Client: A phenylalanine sits among leucines and charged residues on my target, a tail assembly chaperone. What does a minibinder need to cover such a site?

The target sequence is: MTNTVKSVASLKSLLVPSKEVEADFPGFPGFKVKLSFLARETLVNIRKKATKVSFKSRQGMVEELNDDAFLEMYVQHAIKGWSGLKIAYLELLAPIDISGQDLEAELEYSAENALFLMKNSKEFDSWVSEQVGDLGNFQTSSAKK

The starting binder is: SAEDLRRAASVLRNYSRMAEEVLRDAAEAADDGDDGADRALEFLRFARFLLLMRNYFVARILR

The predicted pose of the binder on its target:
Amino acid sequence: MTNTVKSVASLKSLLVPSKEVEADFPGFPGFKVKLSFLARETLVNIRKKATKVSFKSRQGMVEELNDDAFLEMYVQHAIKGWSGLKIAYLELLAPIDISGQDLEAELEYSAENALFLMKNSKEFDSWVSEQVGDLGNFQTSSAKK
Amino acid sequence: SAEDLRRAASVLRNYSRMAEEVLRDAAEAADDGDDGADRALEFLRFARFLLLMRNYFVARILR
Repeated sequence: MTNTVKSVASLKSLLVPSKEVEADFPGFPGFKVKLSFLARETLVNIRKKATKVSFKSRQGMVEELNDDAFLEMYVQHAIKGWSGLKIAYLELLAPIDISGQDLEAELEYSAENALFLMKNSKEFDSWVSEQVGDLGNFQTSSAKK
Repeated sequence: SAEDLRRAASVLRNYSRMAEEVLRDAAEAADDGDDGADRALEFLRFARFLLLMRNYFVARILR
């Protein structure tokens, strides 16, 4: 039996680092979020749909960010799934009345639920926004940064 | 909060770096003369978009 495969750390295997990662949401045990890096090519596509042209009498045509469209498309890209989001956590994340709910249950991921949290939870929004803009969070060799 | 400031600084750094890279692409396209002018202009518009995004994220973190 020989372990002569010296190319285990070949650059190809190291390049397989997903542009998606699963990260622990701080302060909420078991809550893991599947994130996707906002790569340059992604941002080109988002720009096409998330800017609007306006006319200013002194400036002419001005391209401005369409906040609602941007948030929707950005969230759809940035958040690909989650697990461990207990119903009990929602009261701490957003102004949600969970009385009468099964606190042992988990909220399933959906695009609609992700957008709701991004709109209604400053902490969730802020954390996601930071994570997806930093390529270092999506590289295996820099996981300890 | 201190965490909000740290997150905002991270966003500022990351998107400013990307915008600088795109501006370098714009300069390279401009060096191609007439053939590169339209590409250079698009790169400049994209860099401006990145700075708009940067400001959007920072505003949300610091609200």

Consultant: The structures and outcomes here are all computed predictions, untested by experiment. That phenylalanine is the target's Phe70, which forms a hydrophobic patch with Leu43 and Leu65. The binder's second helix lies across it, while its first helix meets target Glu130 and Gly133. We compare each binder mutant with the template, meaning the best design so far.

Client: Gain, loss or no change from tyrosine 56 to glycine?

Consultant: A large predicted loss. This second-helix tyrosine rests against target Leu65, Asp67 and Phe70, and the mutant has no reliable placement. Glycine probably both uncovers the patch and loosens the helix.

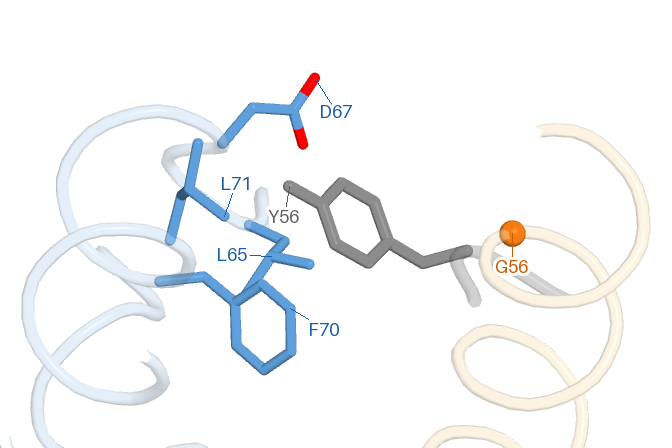
Tyrosine 56 to glycine, with the old side chain gray, the new residue orange, and target Leu65, Asp67, Phe70 and Leu71 blue. Throughout, dashed lines are the polar contacts of just the one model drawn; the discussion ignores those that don't recur across predictions.

Client: Explain what arginine 7 to glutamate, with phenylalanine 49 to alanine, does to binding.

Consultant: It severely impairs predicted binding. Binder Arg7 forms salt bridges with target Glu123 and Glu130, while binder Phe49 covers target Leu43, Arg47, Thr51 and Leu65. No convincing complex emerges, perhaps through charge repulsion, lost packing or both.

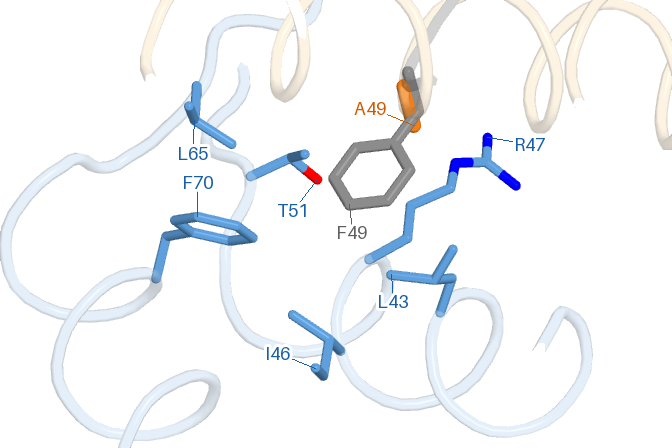
Phenylalanine 49 to alanine, overlaid on the template's pose near target Leu43, Arg47, Thr51 and Leu65.

Client: What do leucine 50 to glycine and isoleucine 61 to leucine do to affinity?

Consultant: They sharply reduce predicted affinity. Binder Leu50 touches target Leu43, and binder Ile61 meets target Ser126 and Lys122. The mutant's placement is uncertain. I suspect the mid-helix glycine, but the mutations aren't separated.

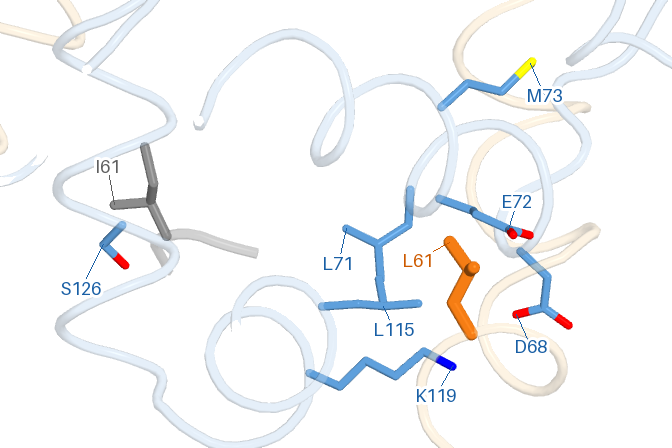
Isoleucine 61 to leucine, overlaid on the template's pose with target Leu71, Lys119 and Ser126.

Client: After tyrosine 15 to phenylalanine, does binding go down?

Consultant: No, predicted binding goes up, and this becomes the template. Without its hydroxyl, the first-helix ring trades contact with target Gly133 for a light brush against Leu38 and Leu43. A less polar ring may suit those leucines, though contacts also shift elsewhere.

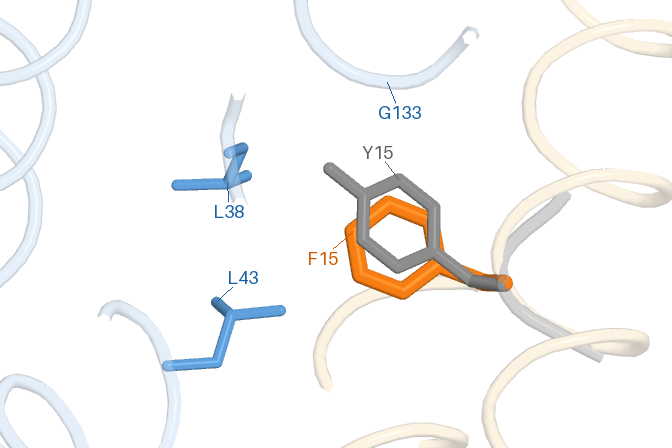
Tyrosine 15 to phenylalanine, with target Leu38, Leu43 and Gly133.

Client: Gain or loss from arginine 7 to tyrosine plus phenylalanine 46 to aspartate?

Consultant: A heavy predicted loss, with no dependable binding arrangement. Tyrosine cannot replace the arginine's salt bridges, and aspartate puts a charge where the ring lay against target Arg40, Leu43 and Val44. Either could be responsible.

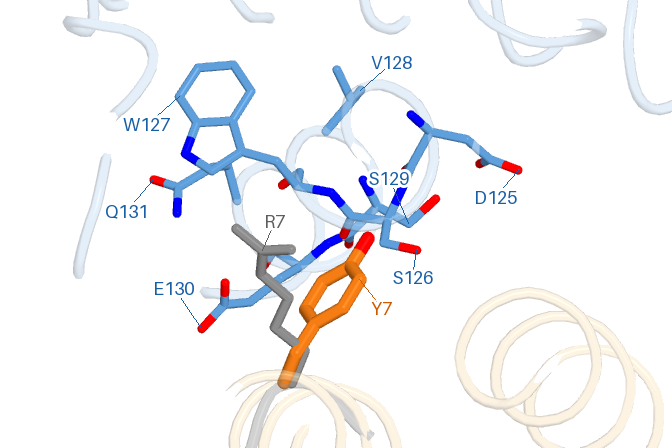
Arginine 7 to tyrosine, overlaid on the template's pose near target Ser126, Trp127 and Glu130.

Client: Explain the effect of arginine 39 to aspartate with phenylalanine 43 to asparagine.

Consultant: It impairs modelled binding. Binder position 39 has no lasting target contact either way. The asparagine hydrogen-bonds to target Arg40, which the phenylalanine only grazed, but binder Met18 and Val22 lose their packing on that arginine, possibly a poor trade.

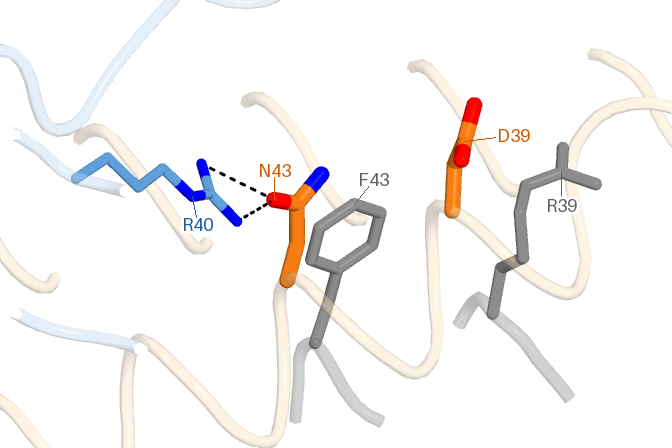
Phenylalanine 43 to asparagine and arginine 39 to aspartate, with target Arg40.

Client: What does phenylalanine 43 to glutamine alone do to affinity?

Consultant: It greatly reduces predicted affinity. Again a hydrogen bond to target Arg40 appears while binder Met18 and Val22 lose contact with it. The ring may support nearby packing in a way that neither amide does.

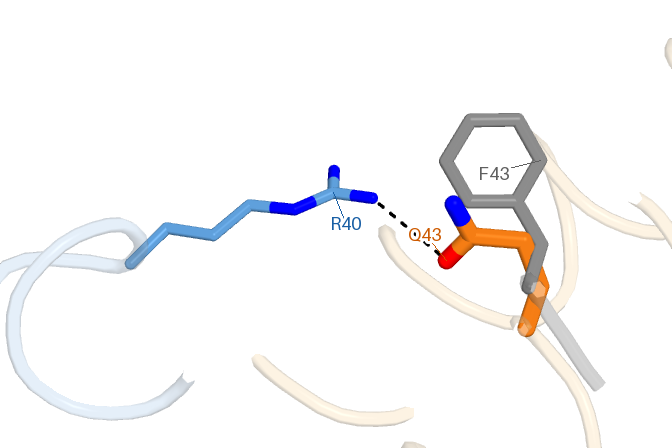
Phenylalanine 43 to glutamine, with target Arg40.

Client: Does binding fall after arginine 45 to glutamate and tyrosine 56 to phenylalanine?

Consultant: Yes, steeply in the prediction. The ring at binder position 56 still covers target Leu65 and Phe70. The glutamate, however, sits near target Glu63, which the arginine lightly touched. Repulsion is plausible, though the missing hydroxyl could matter too.

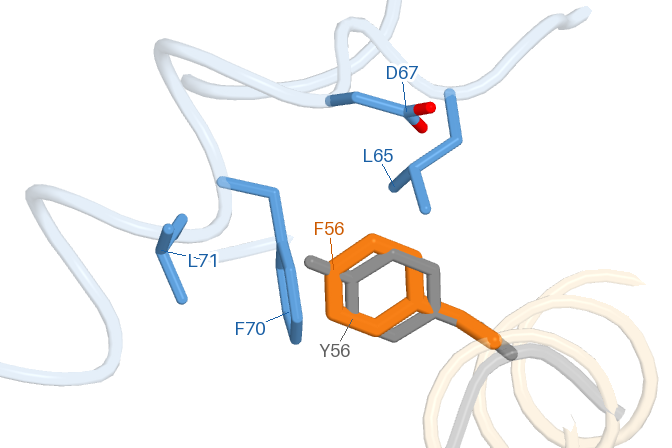
Tyrosine 56 to phenylalanine, with target Leu65, Asp67, Phe70 and Leu71.

Client: Gain, loss or no change from arginine 45 to tryptophan?

Consultant: A predicted loss. The arginine skims target Arg47, Met61 and Glu63. Tryptophan settles against Glu63, but binder Tyr56 loses target Leu65. A positive charge may suit this edge better than bulk.

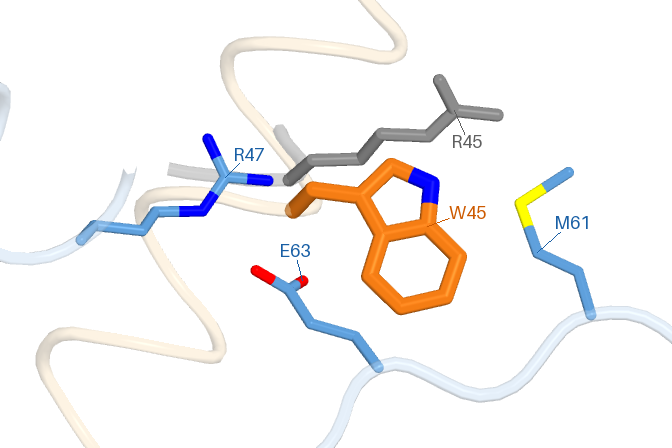
Arginine 45 to tryptophan, with target Arg47, Met61 and Glu63.

Client: Explain what arginine 63 to isoleucine does.

Consultant: It strongly impairs predicted binding. The binder's terminal arginine pairs with target Asp125, lies against Lys122 and makes a backbone hydrogen bond to that lysine. Isoleucine keeps only a glancing contact with the lysine, so a polar anchor seems to be lost.

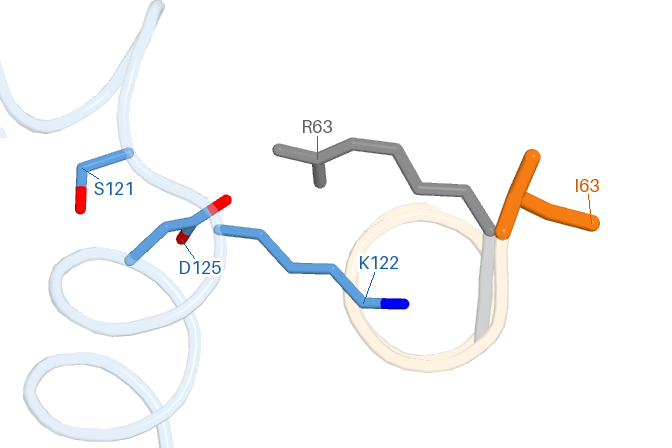
Arginine 63 to isoleucine, with target Ser121, Lys122 and Asp125.

Client: What happens to affinity with aspartate 25 to threonine and phenylalanine 49 to tyrosine?

Consultant: Expected affinity drops a long way, and the binder has no clear placement. Threonine gives up the charge that paired with target Arg40, while tyrosine adds a hydroxyl to a ring packed against target Leu43, Arg47 and Thr51. Their effects can't be untangled.

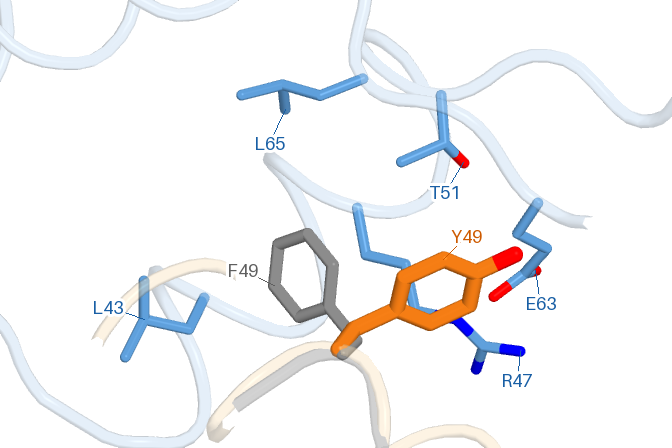
Phenylalanine 49 to tyrosine, overlaid on the template's pose near target Leu43, Arg47 and Thr51.

Client: After aspartate 4 to glutamate and phenylalanine 57 to tyrosine, does binding go down?

Consultant: Yes, predicted binding goes far down. Binder position 4 loses its salt bridge with target Lys122. The new tyrosine keeps target Ser129 but loses Leu38, Phe70 and Tyr74, so its hydroxyl may fit poorly there, although either mutation could contribute.

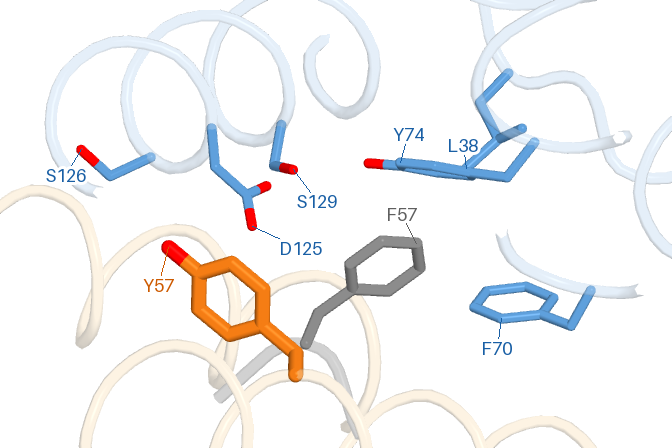
Phenylalanine 57 to tyrosine, with target Leu38, Phe70, Tyr74 and Ser129.

Client: Gain or loss from phenylalanine 49 to glutamate with arginine 60 to threonine?

Consultant: A large predicted loss, leaving no trustworthy complex. Glutamate brings charge toward target Leu43. Threonine is probably too short for the arginine's hydrogen bond to the target's Met118 backbone, and cannot form its salt bridge with Asp125.

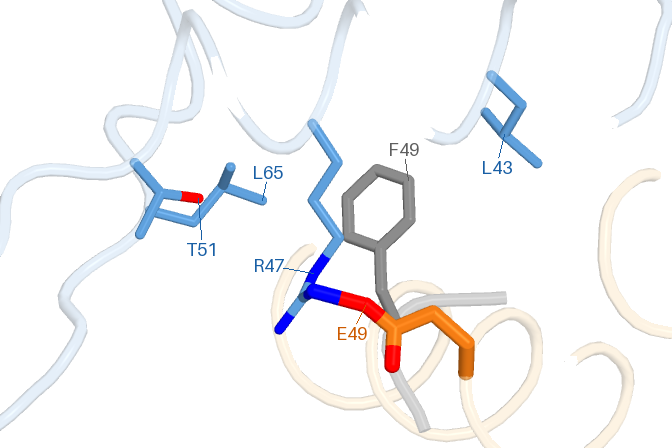
Phenylalanine 49 to glutamate, with target Leu43, Arg47, Thr51 and Leu65.

Client: Explain what alanine 2 to glutamate and leucine 52 to methionine do.

Consultant: They enhance predicted binding, and both join the template. The leucine hardly reached target Glu63, whereas the longer, flexible methionine lies against target Leu65. That may explain it, but binder Glu2 could help indirectly despite lacking a steady contact.

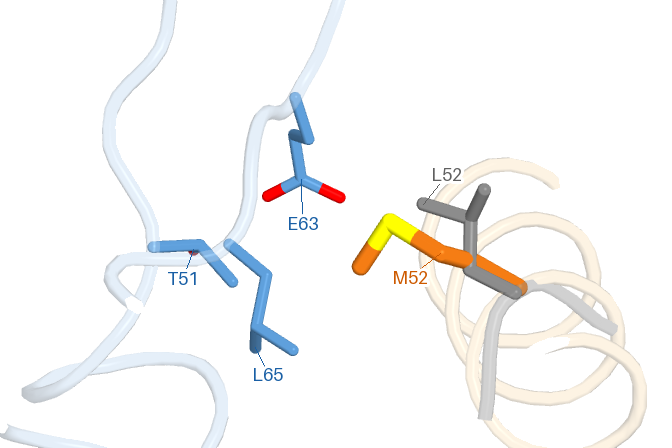
Leucine 52 to methionine, with target Thr51, Glu63 and Leu65.

Client: What does arginine 39 to glutamate do to affinity?

Consultant: It reduces computed affinity. Neither side chain consistently touches the target, so the contacts don't explain this.

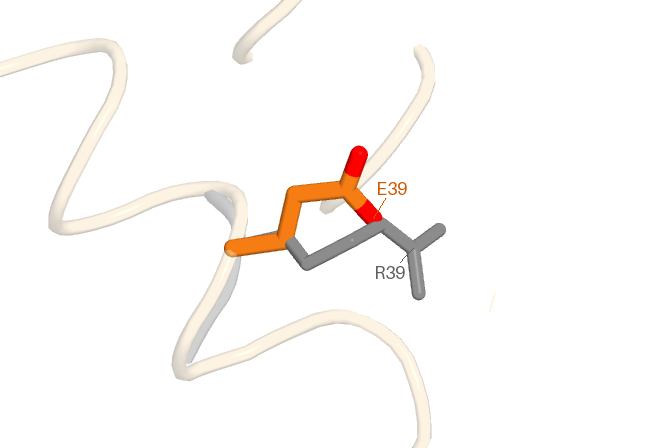
Arginine 39 to glutamate, with no target residue close enough to draw.

Client: Does binding drop with valine 11 to leucine and phenylalanine 49 to isoleucine?

Consultant: Yes, predicted binding drops sharply, and no pose is reliable. The valine only brushed target Ser129 and Glu130. Leucine might crowd that spot, or branched isoleucine might fail to match the flat ring against target Leu43, Arg47 and Thr51.

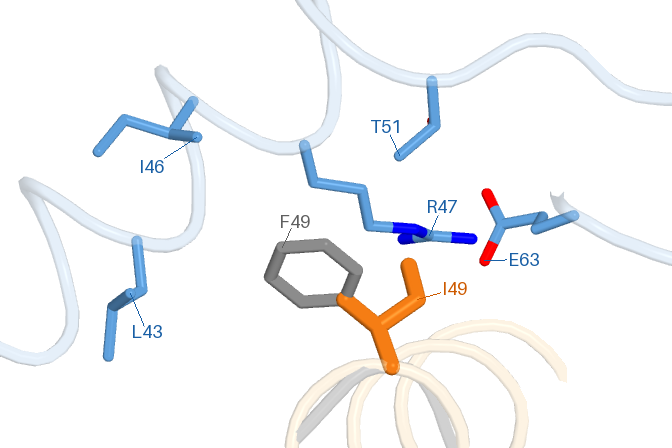
Phenylalanine 49 to isoleucine, overlaid on the template's pose near target Leu43, Arg47 and Thr51.

Client: Gain, loss or no change from leucine 12 to aspartate with phenylalanine 46 to leucine?

Consultant: A predicted gain, and both are kept. Binder Leu46 preserves the ring's contacts with target Arg40, Leu43 and Val44, while binder position 12 still has no steady partner. On the first helix, Val11 now packs against target Ser129 and Glu130, and binder Asn14 hydrogen-bonds to target Asp134, though binder Met18 and Val22 lose contacts. That helix may sit better through either mutation.

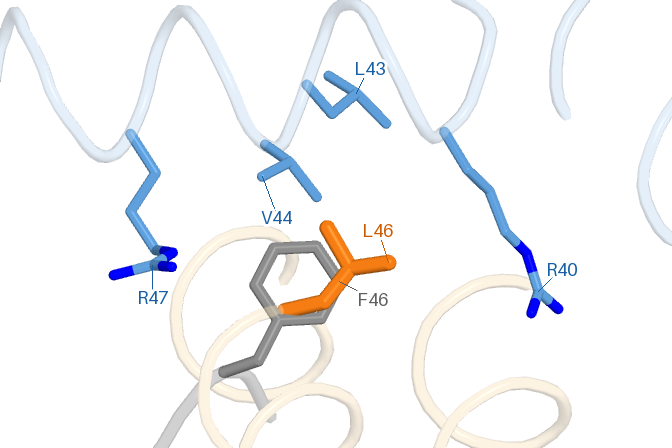
Phenylalanine 46 to leucine, with target Arg40, Leu43, Val44 and Arg47.

Client: Which design is best overall?

Consultant: This latest template, carrying Glu2, Asp12, Phe15, Leu46 and Met52. It is predicted to bind far better than the start, with a confidently modelled interface.

Its sequence is: SEEDLRRAASVDRNFSRMAEEVLRDAAEAADDGDDGADRALEFLRLARFLLMMRNYFVARILR

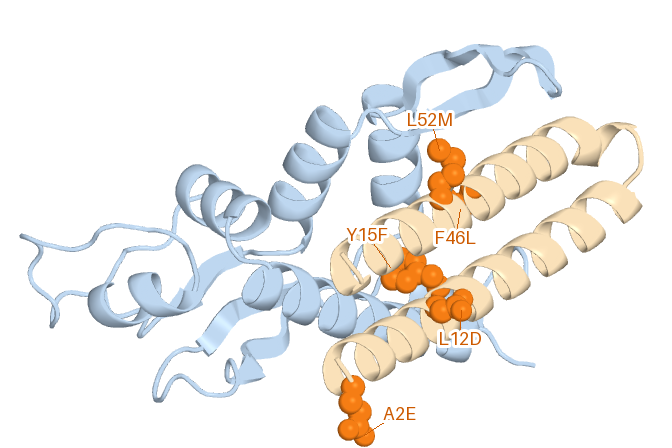
The final complex, with the target pale blue, the binder pale orange and side chains that differ from the start as orange spheres.

Client: So what does this target want from a binder?

Consultant: The predictions favor a hydrophobic helix face over target Leu43, Leu65 and Phe70. In the binder, that means aromatic Phe49, Tyr56 and Phe57, flanked by Leu46, Met52 and Met53, with phenylalanines at 15 and 43. Around it they favor complementary charges: binder Arg7 for target Glu123 and Glu130, binder Arg60 and Arg63 for target Asp125, and binder Asp4, Asp25 and Glu42 for target Lys122, Arg40 and Arg47, respectively.

Single mutations in the binder argue against glycine at 56, glutamine at 43, tryptophan at 45, glutamate at 39 and isoleucine at 63. Paired mutations suggest, less firmly, keeping Phe49 and avoiding new charges or hydroxyls on the hydrophobic face.